The starting design was a nanobody aimed at the sulfur carrier subunit of molybdopterin synthase from Bacillota, and it had no reliably predicted position on that target. Nothing was measured in a lab: the structures were computed, and each effect was judged from how a prediction model rated the interface.

Target: MAHIKYYGNMRELTGKNEEDFEALTLSGLIDIIGNKYGKAAKKAAKSSLIVADSEKVLAIRKVKLQSSSEVGFFPMCCGG

Starting nanobody: QVQLVESGGGSVQAGGSLRLSCAASGTTSRIFSYGWFRQAPGKEREGVAALIRAIGRTYYADSVKGRFTVSLDNAKNTVYLQMNSLKPEDTALYYCAANRFIPFGLLDPDSYDYWGQGTQVTVSA

Co-folded model of the target and the binder:
Amino acid sequence: MAHIKYYGNMRELTGKNEEDFEALTLSGLIDIIGNKYGKAAKKAAKSSLIVADSEKVLAIRKVKLQSSSEVGFFPMCCGG
Amino acid sequence: QVQLVESGGGSVQAGGSLRLSCAASGTTSRIFSYGWFRQAPGKEREGVAALIRAIGRTYYADSVKGRFTVSLDNAKNTVYLQMNSLKPEDTALYYCAANRFIPFGLLDPDSYDYWGQGTQVTVSA
Repeated sequence: MAHIKYYGNMRELTGKNEEDFEALTLSGLIDIIGNKYGKAAKKAAKSSLIVADSEKVLAIRKVKLQSSSEVGFFPMCCGG
Repeated sequence: QVQLVESGGGSVQAGGSLRLSCAASGTTSRIFSYGWFRQAPGKEREGVAALIRAIGRTYYADSVKGRFTVSLDNAKNTVYLQMNSLKPEDTALYYCAANRFIPFGLLDPDSYDYWGQGTQVTVSA
């Protein structure tokens, strides 16, 4: 299962700091988040800074996940 | 394997500034975040600042916000801690640290795998 960590507004929208999902792609993972937590959570996930397996995600559609993958969702706003 | 070497420590009067450097070597492309930690005599090691390598996001302890700035020079694999408006309570041995996975707490020393030997910072009244 891919391991997901939430930061900022994603913690508020999911009520969780972290969780695991079965997903083969980042797009699929975001769909699962939307199905579980609603449209606002899906929109927030899509607009987040996303790090997958230690690399910044530039295009959600191009990201594949493995059972060992880690995905972090970070707010776009950089509090200073 | 990652190795970390700190430098830039020293003695300064209150209100002064210092810039710490941490040279990283080895498999640095696998590092998730860098952290600066400090330990004063008789106290537990505490997180000071952290930086996520891939996105440049920074985090600070409340006690140093607005005074300290962490930064990364990717070309040199060197992490800096700019310390301004130093106070005597900032006196400590400062450590650079790195980890390879997304931690729950970016300022939690238990989340970090690799550590430098530390550099002493002394702030006199």

Residues are numbered sequentially along each chain, not by an antibody scheme. Each mutant was made from, and compared with, the working design, meaning the best one up to that point.

## Tyr59Leu

Tyr59Leu, in the binder's CDR2 loop, was a predicted loss. Neither version settled into a dependable pose, so no contacts could explain the difference.

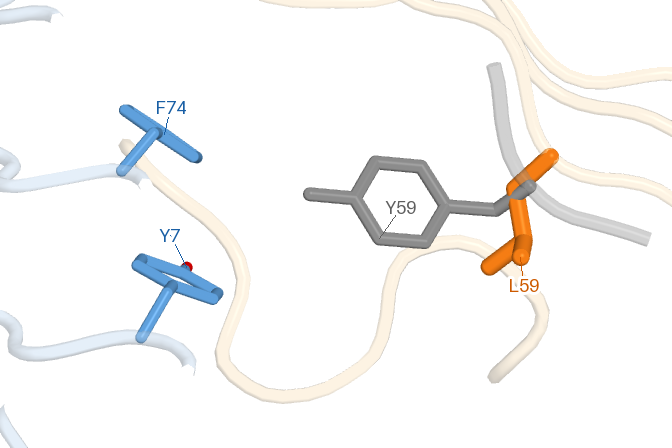
Tyr59Leu near target Tyr7 and Phe74, with the old side chain gray, the new one orange and target residues blue. Only one of the repeated predictions is pictured each time, with dashes for its possible hydrogen bonds; the discussion ignores those that don't recur across predictions.

## Phe32Tyr

Phe32Tyr, in CDR1, also gave a predicted loss. With or without the added hydroxyl, the nanobody's placement was uncertain, leaving the cause unclear.

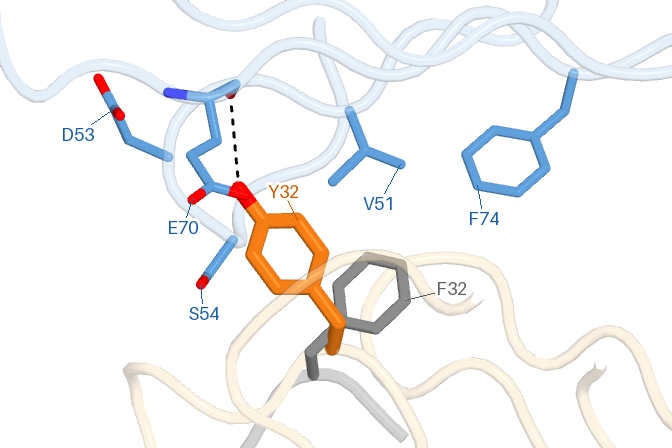
Phe32Tyr with target Val51, Ser54, Glu70 and Phe74.

## Phe104Ile

Phe104Ile, in CDR3, brought a predicted gain and became the working design. The nanobody now had a credible pose, with Ile104 against target Lys5, Asn17 and Glu18 and its backbone hydrogen-bonded to Tyr7 and Arg11. The compact, branched side chain may have let the backbone approach more closely than the ring did.

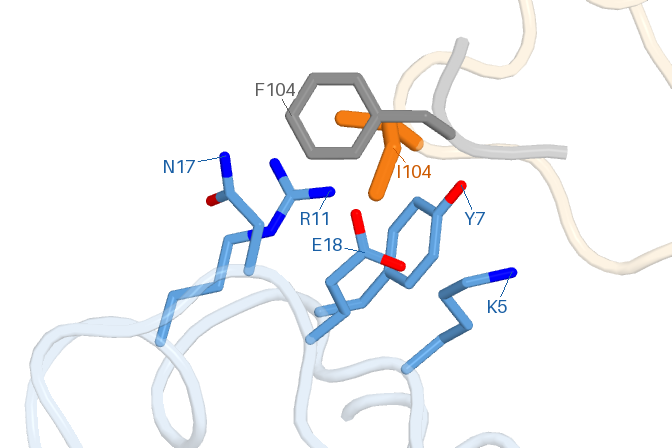
Phe104Ile with target Lys5, Tyr7, Arg11, Asn17 and Glu18.

## Ile102Trp

Ile102Trp produced a predicted loss. In CDR3, Ile102 had rested against target Lys5, Glu70 and Val71 and made backbone hydrogen bonds to the strand residues Lys5 and Glu70. With tryptophan the pose became unreliable, perhaps because its large ring fitted that spot poorly.

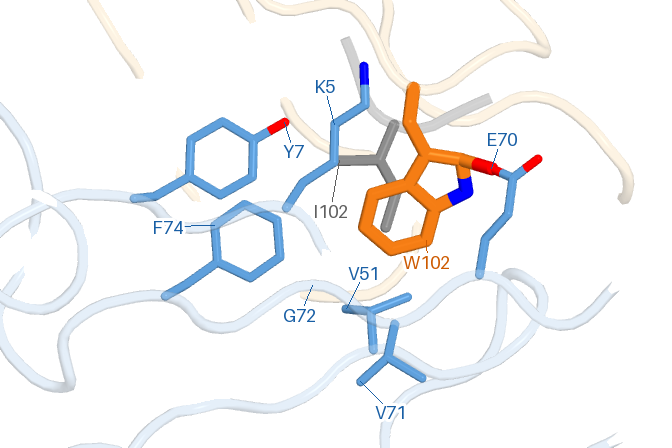
Ile102Trp with target Lys5, Glu70, Val71 and Phe74.

## Phe32Leu

For Phe32Leu, the result was a predicted loss. Phe32 had lain against the target's hydrophobic Val51 and Phe74, and leucine left the nanobody without a clear placement. Simply keeping this position nonpolar was apparently not enough.

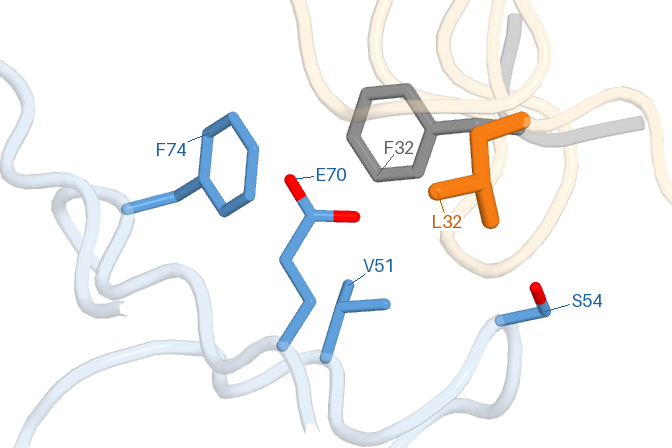
Phe32Leu with target Val51 and Phe74.

## Arg57Leu

Arg57Leu, in CDR2, earned a predicted gain and was carried forward. Arginine had hydrogen-bonded to the backbone of target Pro75 and Met76 and touched Cys78. Leucine leaned on target Phe74 instead, suggesting that covering this aromatic ring was worth more than polar bonds to the target's tail.

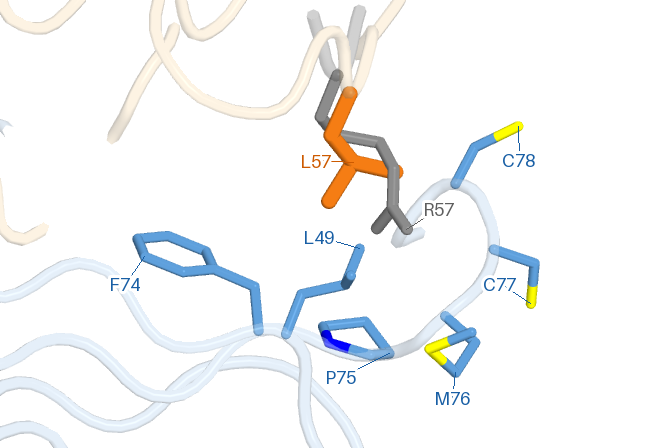
Arg57Leu with target Phe74, Pro75, Met76 and Cys78.

## Ala54Tyr + Pro103Tyr

Ala54Tyr + Pro103Tyr caused a large predicted loss. Ala54, in CDR2, had nestled against the target's loop residues Glu55 and Lys56, while the backbone of Pro103, in CDR3, had hydrogen-bonded to target Tyr7. The mutant could not be placed reliably. Either bulky ring, or both, could have been responsible.

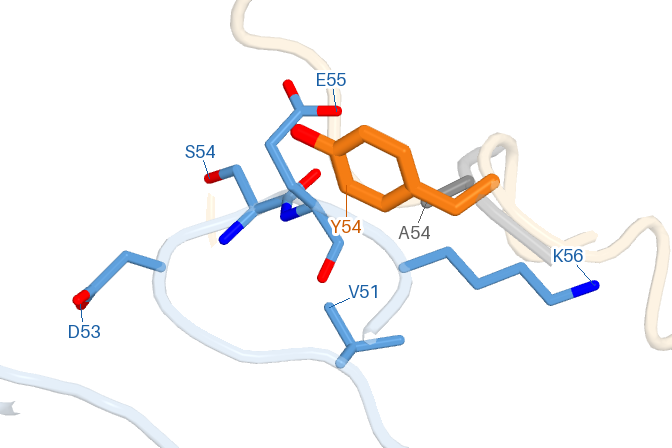
Ala54Tyr, laid onto the earlier design's pose, with target Val51, Ser54, Glu55 and Lys56.

## Ala54Glu

A large predicted loss followed Ala54Glu. The pose that had put alanine against target Glu55 and Lys56 no longer held. Glutamate might have been too long for the space, and repulsion from Glu55 could have added to the cost.

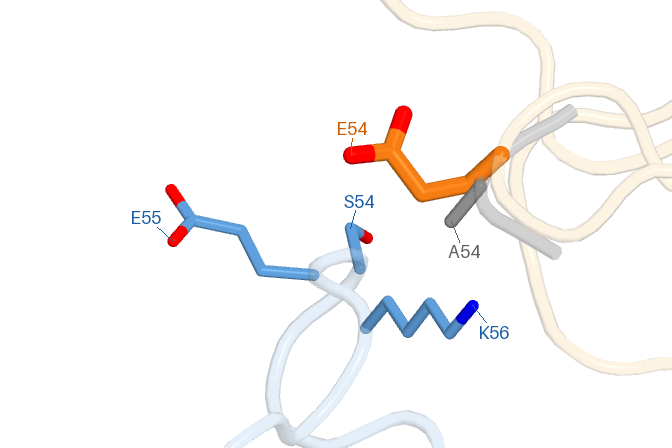
Ala54Glu with target Ser54, Glu55 and Lys56.

## Ile102Gln

Ile102Gln came out as a large predicted loss. Isoleucine's contacts with target Lys5, Glu70 and Val71 gave way to an uncertain pose. Glutamine can make the same backbone bonds, so this result and the tryptophan one suggested a need for a compact, nonpolar side chain.

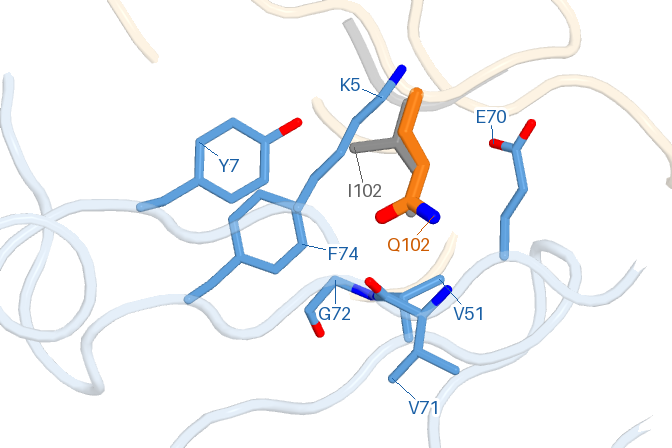
Ile102Gln with target Lys5, Glu70, Val71 and Phe74.

## Phe32Ser

Phe32Ser yielded a predicted gain and joined the working design. Serine gave up the ring's contacts with target Val51 and Phe74 and hydrogen-bonded to target Ser54. The binder's Ile102 shifted from target Lys5 and Val71 to Tyr7, Val51 and Phe74, while binder Arg53 lost its salt bridge to target Glu55. Serine may have offered what leucine could not: a hydrogen bond, plus room for Ile102 to cover the vacated patch.

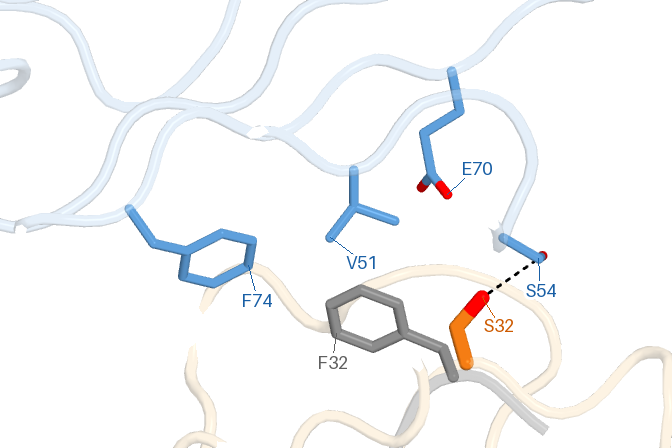
Phe32Ser with target Val51, Ser54 and Phe74.

## Phe101Asn + Gly105Asp

Together, Phe101Asn + Gly105Asp in CDR3 delivered a large predicted gain, and both were kept. Asn101 touched target Glu70, as phenylalanine had, and position 105 made no lasting target contact before or after. Elsewhere, the backbone of binder Arg30 gained a hydrogen bond to target Ser54, and binder Arg53 regained its salt bridge to Glu55. The benefit may have come indirectly through loop shape, and neither change could be credited alone.

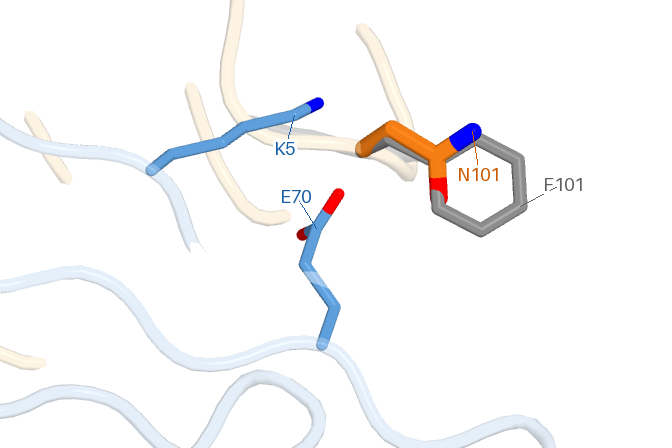
Phe101Asn with target Lys5 and Glu70.

## Ile52Pro + Ile104Leu

Ile52Pro + Ile104Leu led to a large predicted loss. Ile52, in CDR2, had sat against target Phe74, which proline only grazed. Leu104 kept isoleucine's contacts with target Lys5, Asn17, Glu18 and Arg11, but binder Arg30 lost its bond to target Ser54. Poorer cover of Phe74 was a plausible cause, though the changes were not tested separately.

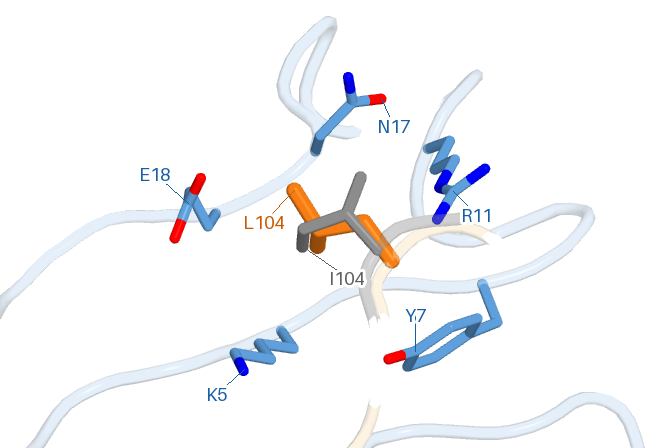
Ile104Leu with target Lys5, Arg11, Asn17 and Glu18.

## Pro103Tyr + Ile104Thr

With Pro103Tyr + Ile104Thr, the predicted loss was large. Both positions kept their contacts, including backbone bonds to target Tyr7 and Arg11, and binder Tyr59 and Ile102 newly touched target Tyr7 and Lys5, respectively. However, binder Arg30 and Ser32 let go of target Ser54, and the Arg53 salt bridge broke. The pair may have shifted how the whole nanobody sat.

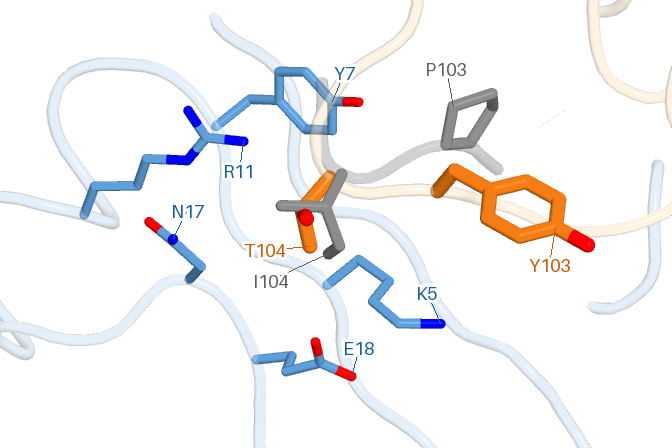
Pro103Tyr + Ile104Thr with target Lys5, Tyr7, Arg11, Asn17 and Glu18.

## Ala54Ser + Leu57Gln

Ala54Ser + Leu57Gln registered a large predicted loss. Alanine had touched target Val51, Glu55 and Lys56, whereas serine reached only Glu55. Gln57 left target Phe74 to hydrogen-bond with the backbone of Pro75 and Cys77, much like the earlier arginine.

Binder Ile102 gained a backbone bond to target Tyr7, but it and Asn101 lost interactions with Glu70, and binder Arg30 released target Ser54. Trading nonpolar contact for polar groups probably hurt, though each change's share was unknown.

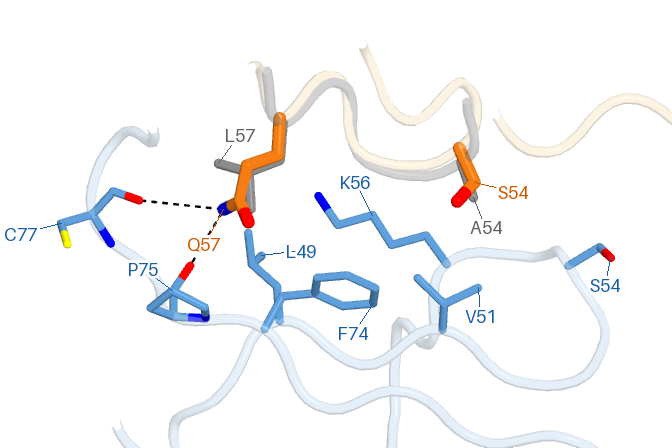
Ala54Ser + Leu57Gln with target Val51, Lys56, Phe74, Pro75 and Cys77.

## Ser32Phe

The reversal Ser32Phe left the prediction essentially unchanged, so serine stayed. The ring returned to target Val51 and Phe74 at the cost of the bond to target Ser54. Binder Ile102 moved back to Lys5 and Val71, and Ile104 regained a backbone bond to Tyr7. Either Phe32 or Ile102 could seemingly cover the hydrophobic patch, and serine's earlier advantage appeared to depend on the rest of the design.

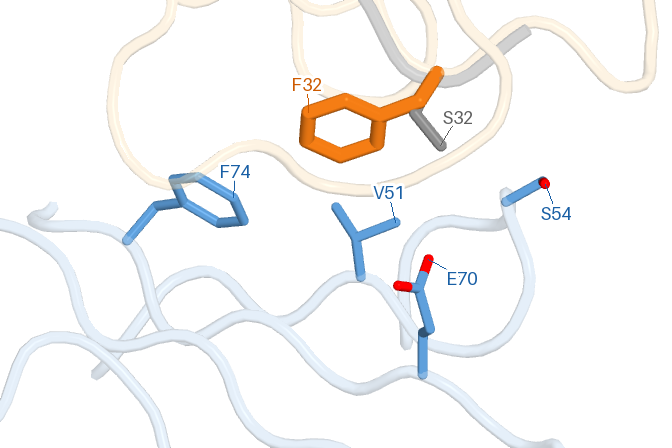
Ser32Phe with target Val51, Ser54 and Phe74.

## Pro103Arg

Pro103Arg resulted in a predicted loss. The backbone bond to target Tyr7 survived, and binder Tyr59 and Ile102 picked up contacts with target Tyr7 and Lys5. But binder Arg30 and Ser32 detached from target Ser54, and Ala54 from Lys56. This resembled Pro103Tyr + Ile104Thr, suggesting that proline's rigidity helped orient the whole binding face.

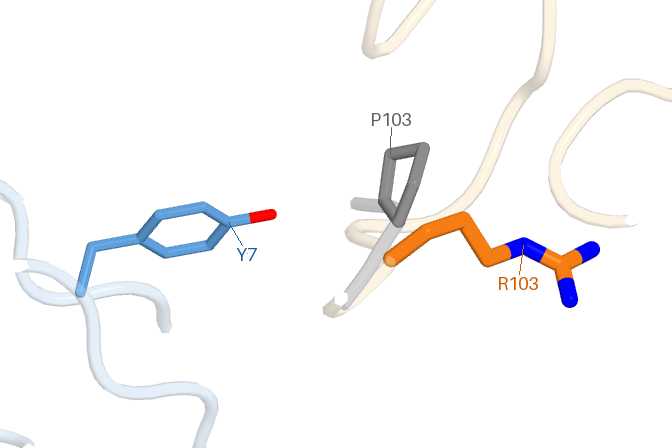
Pro103Arg with target Tyr7.

## Ala54Ile

Ala54Ile gave a large predicted loss. Isoleucine kept alanine's contacts with target Val51 and Glu55 but not Lys56. Binder Arg30, Ser32 and Arg53 all lost hydrogen bonds to target Ser54, despite new binder contacts with the target's tail at Pro75, Cys78 and Gly80. Every replacement tried at position 54 was larger than alanine, and the losses were consistent with a tight space.

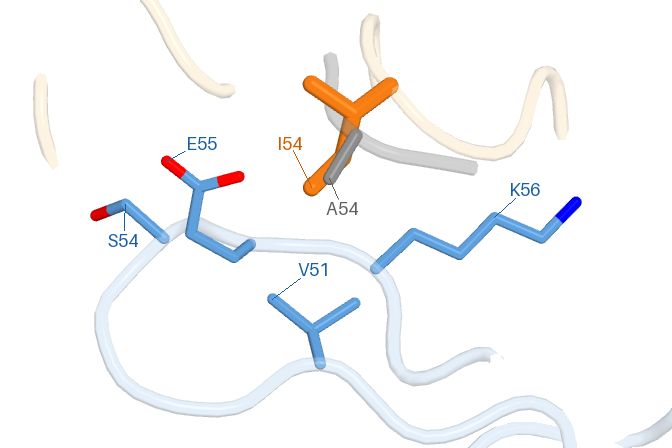
Ala54Ile with target Val51, Ser54, Glu55 and Lys56.

## The final design

The best design combined Phe32Ser + Arg57Leu + Phe101Asn + Phe104Ile + Gly105Asp. It was a large predicted gain over the start, with a confidently modelled interface.

Final nanobody: QVQLVESGGGSVQAGGSLRLSCAASGTTSRISSYGWFRQAPGKEREGVAALIRAIGLTYYADSVKGRFTVSLDNAKNTVYLQMNSLKPEDTALYYCAANRNIPIDLLDPDSYDYWGQGTQVTVSA

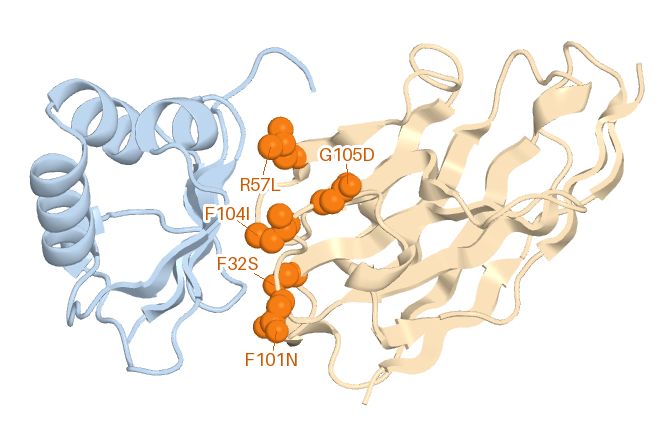
The final complex, with the target pale blue, the binder pale orange and side chains that differ from the start as orange spheres.

## What this target wants

The predictions favored nonpolar cover for the target's strand residues Leu49, Val51 and Phe74, supplied jointly by binder Ile52, Ile55, Leu57 and Ile102. They also favored a CDR3 that laid its backbone against target Lys5, Tyr7, Arg11 and Glu70, with compact, branched isoleucines at 102 and 104 flanking a rigid Pro103. Asn101 and Asp105 were favored as a pair.

At the target's Ser54 to Lys56 loop, the preferred arrangement was a tiny Ala54 on the binder, a salt bridge from Arg53 to Glu55, and hydrogen bonds from Arg30, Ser32 and Arg53 to Ser54. Phenylalanine ultimately served about as well as serine at binder position 32.

The predictions argued against enlarging binder Ala54, replacing Pro103, putting a bulky or polar residue at 102, or using a long polar side chain at 57. New contacts elsewhere did not make up for losing the hold on the target's Ser54 loop.